The surface this nanobody covers is formed by two helical stretches, the loops beside them and both ends of the target chain, with leucines lying among polar and charged side chains. It belongs to the BRCT domain of DNA ligase 1 from Opitutus terrae.

Target sequence: NSGSALAGKTFVLTGTLPTLTRDEATAQIEAAGGKVSSGVSKKTSYVLAGEEAGSKLEKARALAVPVIDEAEFLRLLSGG

Starting nanobody: EVQLVESGGGLVQPGGSLTLSCAASGFNSSNVVMAWYRQAPGKKRELVAYILNEHLIGYMKSVKGRFTISRDNAKNSVYLQMNSLRAEDTAVYYCAADLGPGRPTYWGQGTLVTVSS

This is the structural model for those sequences.
């Protein structure tokens, strides 16, 4: 059931996460039914931000896209 | 009531091994993200490893290849096997559970691991 926890959700990754590389985070998002895109848009469900996040974080704020960290991302996958 | 009880900490020499255990109660740990964090004196608590299932397991860079997180669903328990321990692994280790969106992270009391000659 965790394989569909992110169905219909689109993520943009920015910065460096504590444990996951970008490739690992992409794989986990896709395994849970989500998608990763390169740019932030109104269709973006979440921006998953790590350290040294750049202009994508600013774009997310301008478009009111929720910004989450790795811990919040893990909570989305739990029980979900 | 959600409870997490860590055990298995202790004093170990560099290069040694130690297994930490986290017994969960008040929820079914098999469907949630379970994690180990650690906090050394004067440092921020850091995420060490987490597990949801065999396909979602993560480790911080400095412990990859040395630490292994696992789960025993029959015992509602999570483990951290720590091998090739180093002085910098000295910390209080906390078990944590993330039960879903809008829920707080639940924490155990911690178990001390000291790596010293």
């Amino acid at each position: 059931n965790s394989g569909s926890a992110l169905a219909g959700k689109t993520f943009v990754l920015t910065g460096t996460l504590p444990t996951l590389t970008r490739d690992e985070a992409t794989a986990q998002i896709e395994a849970a039914g989500g998608k990763v895109s390169s740019g932030v848009s109104k269709k973006t469900s979440y921006v998953l931000a790590g350290e040294e996040a750049g202009s994508k974080l600013e774009k997310a704020r301008a478009l009111a896209v929720p910004v989450i960290d790795e811990a919040e991302f893990l909570r989305l996958l739990s029980g979900g | 009531e959600v409870q997490l009880v860590e055990s298995g900490g202790g004093l170990v020499q560099p290069g040694g091994s130690l297994t930490l255990s986290c017994a969960a109660s008040g929820f079914n740990s098999s469907n949630v993200v379970m994690a180990w964090y650690r906090q050394a004196p004067g440092k921020k608590r850091e995420l060490v490893a987490y597990i949801l299932n065999e396909h979602l397991i993560g480790y911080m860079k400095s412990v990859k290849g040395r630490f292994t997180i696992s789960r025993d669903n029959a015992k509602n328990s999570v483990y951290l096997q720590m091998n090739s321990l180093r002085a910098e692994d000295t910390a209080v280790y906390y078990c944590a559970a993330d039960l879903g969106p809008g829920r707080p992270t639940y924490w155990g009391q911690g178990t001390l691991v000291t790596v010293s000659s």

All structures here are computed, and the effect of each swap is inferred from a prediction of the interface rather than measured. Residues are numbered sequentially along each chain, without an antibody numbering scheme.

At the start, the nanobody's binding loops CDR1 and CDR3 lie against target residues L74 to G79. CDR2 reaches target S2, Q28, L74 and L77, while the framework meets target T19 and E24. Each variant is made from and compared with the best design so far, called the parent.

## V33->E in CDR1

What happens when a small hydrophobic side chain becomes an acid? With V33->E, the modelled interface deteriorates. The valine rests against target L74 and S78, with a backbone hydrogen bond to S78, whereas the glutamate variant cannot be placed reliably. A likely reason is the cost of burying a charge beside a leucine.

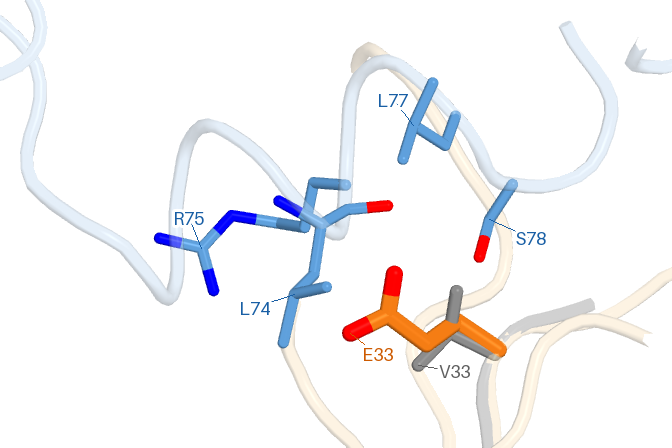
V33->E laid onto the parent's pose near target L74, R75, L77 and S78, with the old side chain gray, the new one orange and target residues blue. The close-ups each come from a single predicted structure, whose polar contacts are dashed; the text goes by what most predictions agree on, which may be fewer bonds.

## P101->A in CDR3

Can alanine stand in for proline? P101->A is predicted to be deleterious. The proline lies against target R75 and L76, and without it the binder's position is uncertain. Its ring probably supplies both a contact surface and a restraint on the loop.

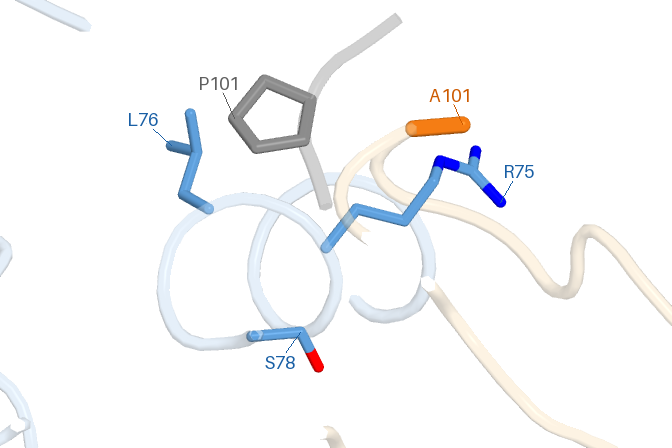
P101->A overlaid on the parent's pose, with target R75, L76 and S78.

## Y59->R in CDR2

What comes of trading an aromatic ring for a long, positive side chain? Y59->R makes the modelled interaction much stronger, and this variant becomes the parent. The tyrosine has no consistent contact, and the arginine only grazes target T19. Elsewhere, binder framework residue L47 gains contacts with target E70 and L74. The benefit may come from how the whole nanobody settles, since the arginine's own contact explains little.

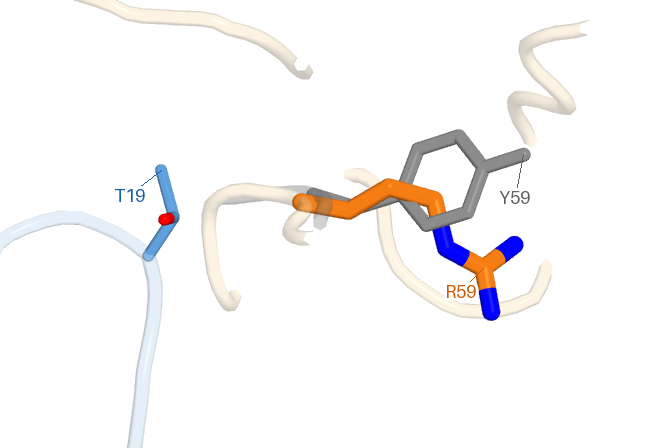
Y59->R beside target T19.

## G58->A in CDR2

How does an added methyl group fare at position 58? G58->A is predicted to be damaging. The glycine skims target T19 and L20, while alanine presses against L20. Closer contact need not mean a better fit: the loop may need the space or the backbone freedom that glycine allows.

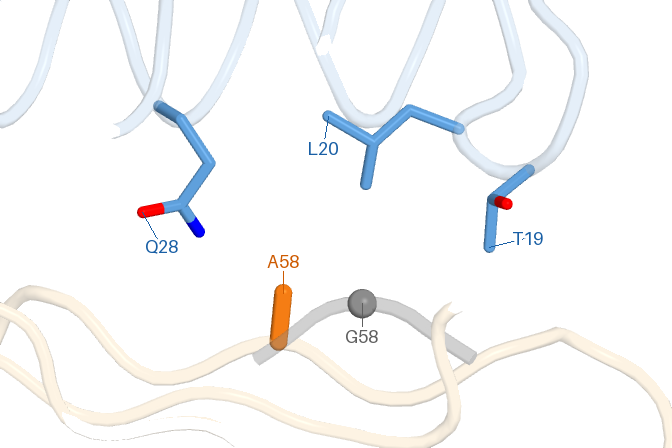
G58->A with target T19, L20 and Q28.

## L99->N in CDR3

Does a polar side chain of similar size suit position 99? After L99->N, the modelled interface deteriorates sharply. The leucine only brushes target S78, G79 and G80, yet the asparagine variant has no dependable placement. Such light contacts do not explain the loss, so leucine may be supporting the shape of its own loop.

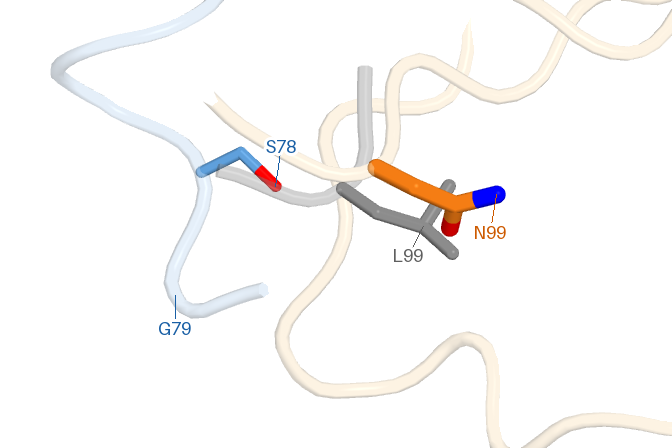
L99->N near target S78 and G79.

## N53->H in CDR2

What if an amide gives way to a histidine ring? The modelled interaction gets weaker with N53->H. A hydrogen bond to target S2 fades to a slight touch. Binder Y50 and I57 also lose their hydrogen bonds to target Q28, and binder L47 leaves target L74. Although Y50 gains contact with target T19, the larger ring seems to unsettle CDR2.

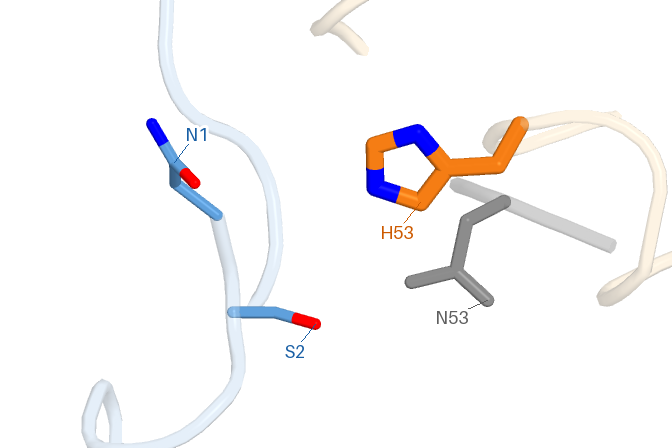
N53->H beside target N1 and S2.

## D98->G in CDR3

What follows from removing the side chain at position 98? D98->G is predicted to be strongly deleterious. In this parent, the aspartate sits against target R75 and makes a backbone hydrogen bond to target S78. With glycine, no reliable arrangement emerges. Glycine could form the same backbone bond in principle, but may leave the loop too flexible to hold it.

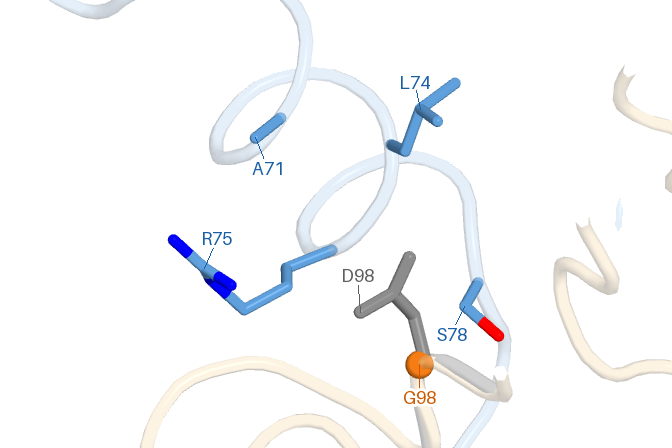
D98->G laid onto the parent's pose, with target A71, L74, R75 and S78.

## R59->H in CDR2

How does histidine compare with arginine at position 59? R59->H weakens the modelled interaction, so arginine stays. Both residues only graze target T19, but binder L47 loses target L74, binder Y50 loses target L20, and binder I57 loses its backbone hydrogen bond to target Q28. As with tyrosine, a ring here appears to seat the surrounding residues less well.

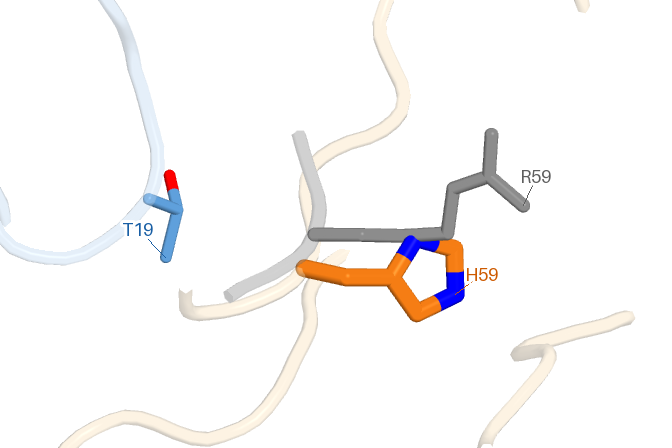
R59->H next to target T19.

## R103->G in CDR3

What is the effect of cutting this arginine back to glycine? The modelled interface deteriorates with R103->G. Either residue makes only glancing contact with target R75, so local contacts offer no clear explanation. Binder L47 does lose its contact with target L74, which suggests an indirect shift.

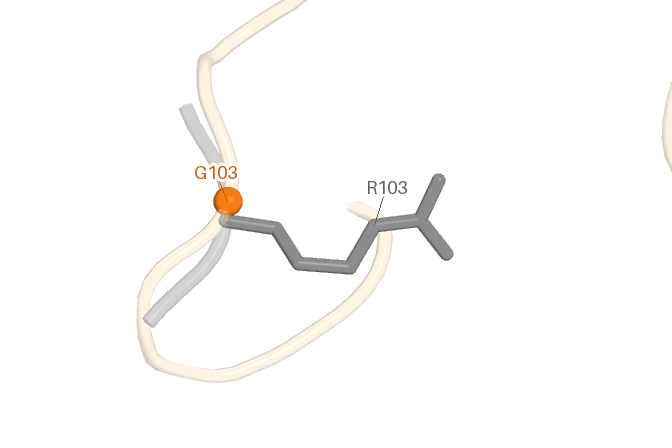
R103->G, with no target residue close enough to be drawn.

## G100->Y in CDR3

Does an aromatic ring suit position 100? G100->Y is predicted to be highly damaging. The glycine lightly touches target R75 and S78, and the tyrosine variant finds no well-defined position. The ring may crowd the target, or the loop may need a turn that glycine makes most easily.

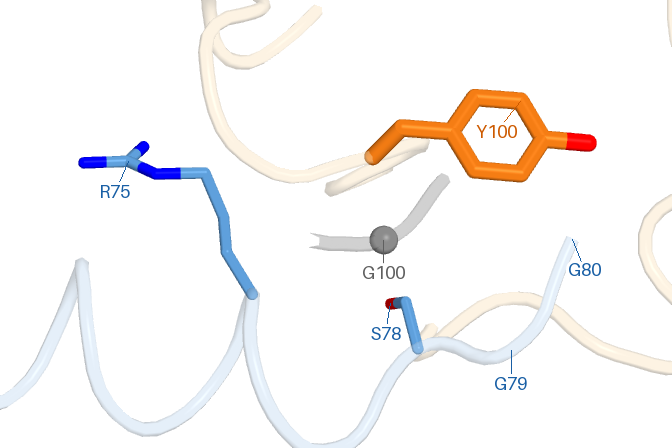
G100->Y with target R75, S78, G79 and G80.

## D98->T in CDR3

Can a neutral, branched residue replace the aspartate? With D98->T, the modelled interaction gets weaker. Threonine keeps both the contact with target R75 and the backbone hydrogen bond to target S78, so the contacts leave the result unexplained. It costs less than glycine does, perhaps because it restrains the backbone more.

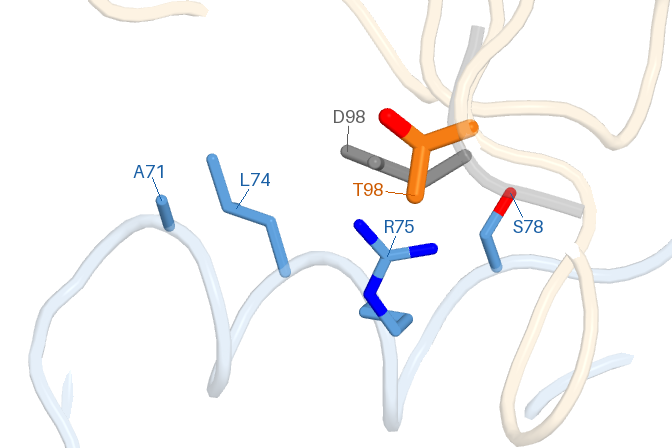
D98->T among target A71, L74, R75 and S78.

## P101->L in CDR3

What does a larger hydrophobic residue do in place of proline? P101->L makes the modelled interface deteriorate severely. The parent's fit against target R75 and L76 gives way to an uncertain placement. Since alanine and leucine both fall short, proline's shape and stiffness probably matter more than hydrophobicity alone.

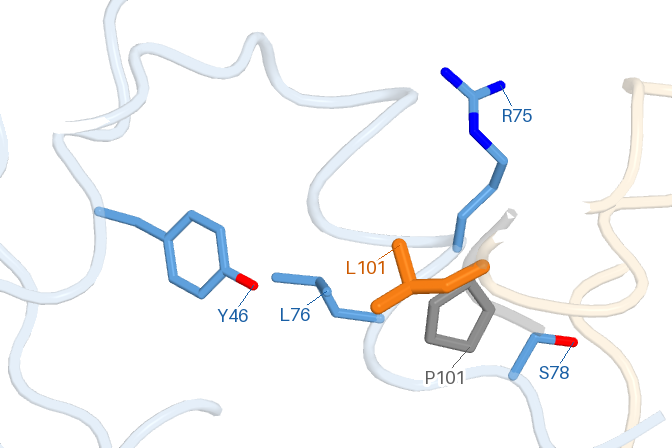
P101->L with target Y46, R75, L76 and S78.

## V32->G in CDR1

How does the design respond to glycine at position 32? The modelled interaction becomes much weaker after V32->G. The valine has only marginal contact with target S78 and G79, yet the complex is poorly defined without it. It may brace CDR1 so that its neighbours, N31 and V33, can make their backbone hydrogen bonds.

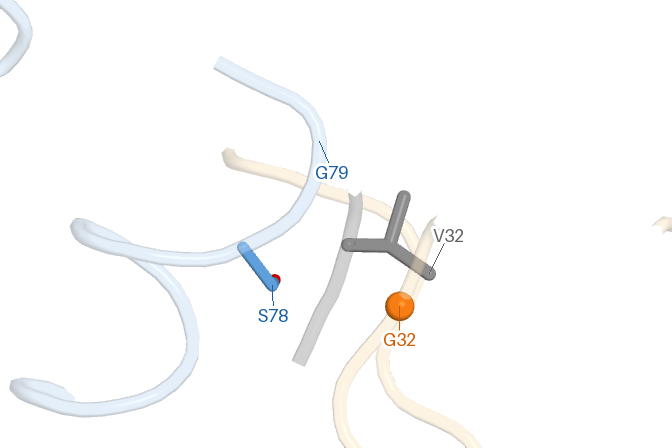
V32->G near target S78 and G79.

## L99->H in CDR3

Is a polar ring a match for the leucine at position 99? L99->H is predicted to be very deleterious. The leucine's faint contacts with target S78, G79 and G80 are replaced by no trustworthy arrangement. Together with the asparagine result, this suggests a need for leucine's shape or nonpolar character.

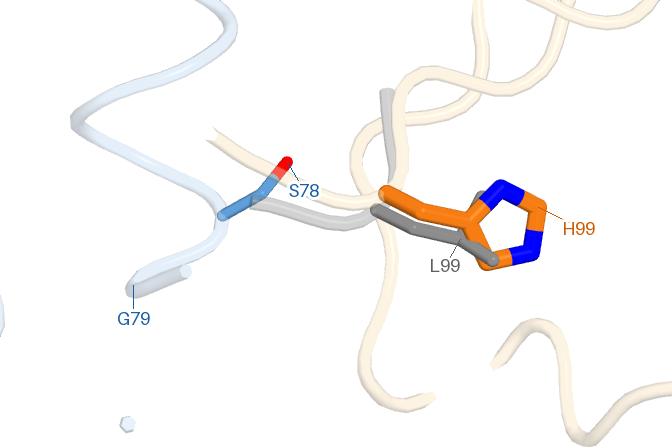
L99->H beside target S78 and G79.

## G100->R in CDR3

What about a flexible, charged side chain at position 100? With G100->R, the modelled interface deteriorates greatly. Glycine skirts target R75 and S78, while the arginine variant cannot be positioned with confidence. Repulsion from R75 could contribute, but uncharged tyrosine also fares badly, so bulk or backbone geometry is the likelier shared cause.

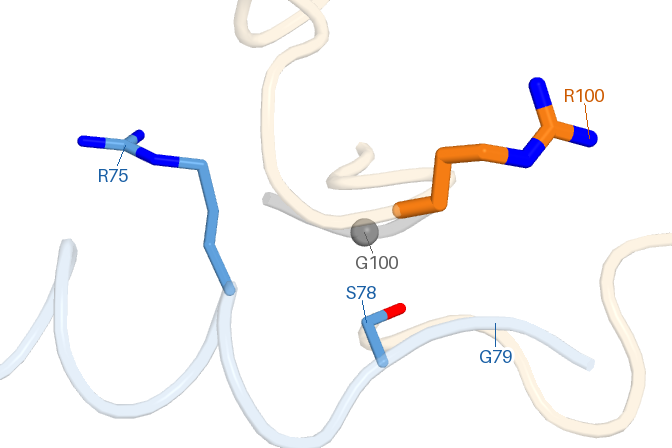
G100->R with target R75, S78 and G79.

## G58->E in CDR2

How does an acid fare at position 58? G58->E is predicted to be severely damaging. Glycine just reaches target T19 and L20, and with glutamate the binding arrangement is unresolved. Alanine's result already suggests limited room, and this larger side chain may add repulsion from target E24.

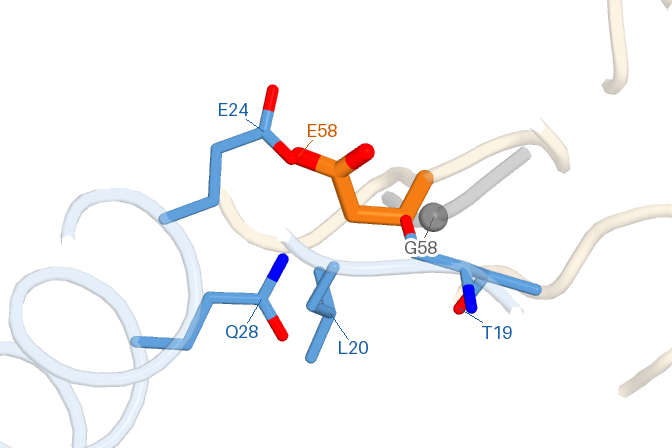
G58->E overlaid on the parent's pose, with target T19, L20, E24 and Q28.

## L56->F in CDR2

What happens when this leucine becomes aromatic? The modelled interface improves greatly with L56->F, and the swap joins R59 in the new parent. Where leucine rests only on target Q28, phenylalanine spans target Q28, A31, A32 and L77. Two backbone-to-backbone hydrogen bonds also appear, from binder R59 to target T19 and from binder L99 to target G80. The small alanines probably leave room for a broad ring that bridges both helical stretches.

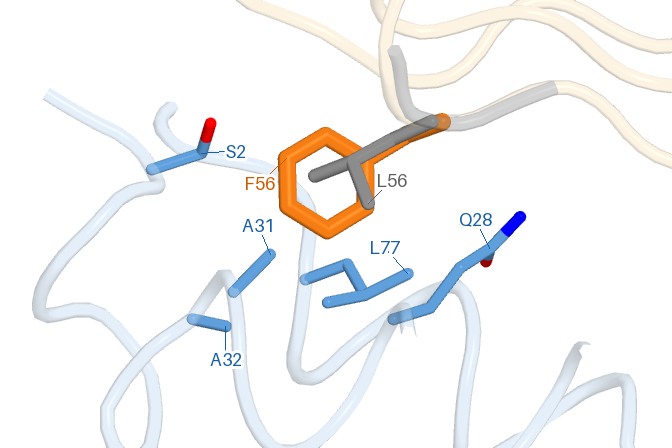
L56->F with target S2, Q28, A31, A32 and L77.

## L52->A in CDR2

What does shortening the leucine at position 52 do? L52->A leaves the modelled interaction far weaker. Leucine lies against target S2 and L77, whereas alanine keeps no lasting contact, and binder R59 loses its backbone bond to target T19. New contacts from binder V33 to target L77 and binder D98 to target L74 apparently cannot make up for the missing hydrophobic bulk.

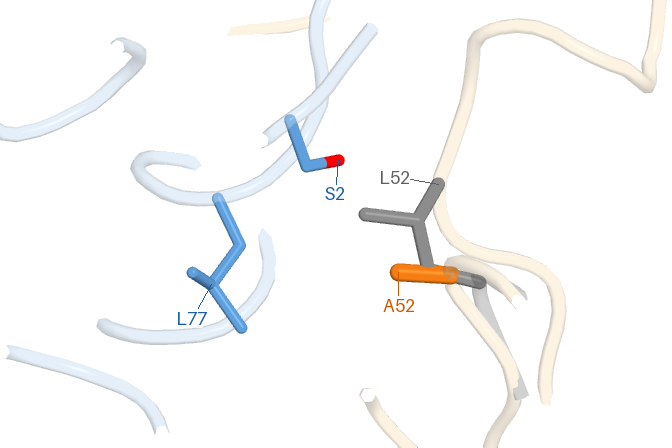
L52->A beside target S2 and L77.

## D98->P in CDR3

How does proline compare with aspartate at position 98? D98->P is predicted to be beneficial and is carried forward. In this parent the aspartate forms a salt bridge with target R75. Proline gives that up, but still lies against R75, keeps the backbone hydrogen bond to target S78 and adds contact with target L74.

Elsewhere, binder V33 gains target L77, and binder R103 gains a backbone hydrogen bond to target R75. Binder V32, L52 and P101 lose contact with target G80, L77 and R75, respectively. Set beside glycine and threonine, proline probably helps by combining a rigid backbone with a nonpolar surface, since removing the charge is not enough.

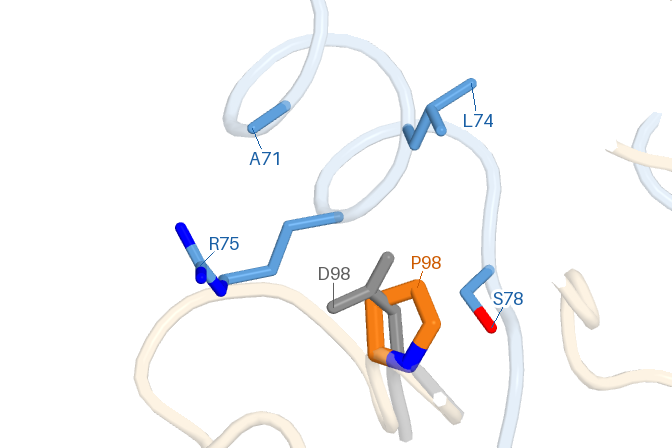
D98->P among target A71, L74, R75 and S78.

## What the target wants from a binder

The best design carries Y59->R, L56->F and D98->P. Its interface is confidently predicted, and the modelled interaction is much stronger than at the start.

Final sequence: EVQLVESGGGLVQPGGSLTLSCAASGFNSSNVVMAWYRQAPGKKRELVAYILNEHFIGRMKSVKGRFTISRDNAKNSVYLQMNSLRAEDTAVYYCAAPLGPGRPTYWGQGTLVTVSS

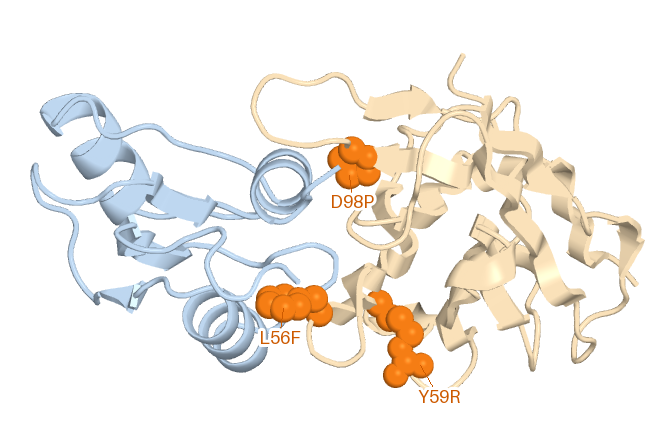
The whole final complex, with the target pale blue, the binder pale orange and the side chains that differ from the start as orange spheres.

The predictions favor hydrophobic cover for the target's leucines. Binder V33, L47, Y50 and P98 gather around target L74, binder P101 meets target L76, and an aromatic ring at binder position 56 links target L77 to the helix bearing Q28, A31 and A32.

Around this patch, they favor hydrogen bonds, many involving the backbone. Binder N31, V33, P98, L99 and R103 hold the target's tail from S78 to G80, binder Y50 and I57 engage target Q28, and binder R59 pairs with target T19. Binder T105 bonds to target R75 and binder K64 forms a salt bridge with target E24, though no swap tests either.

Loop shape appears to matter too. In the binder, the predictions prefer proline at 98 and 101, glycine at 58 and 100, valine at 32, leucine at 52 and 99, asparagine at 53, and arginine at 59 and 103. They disfavor an acid at 33, polar residues at 99, added bulk at either glycine, and trimming a side chain merely because it makes little contact with the target.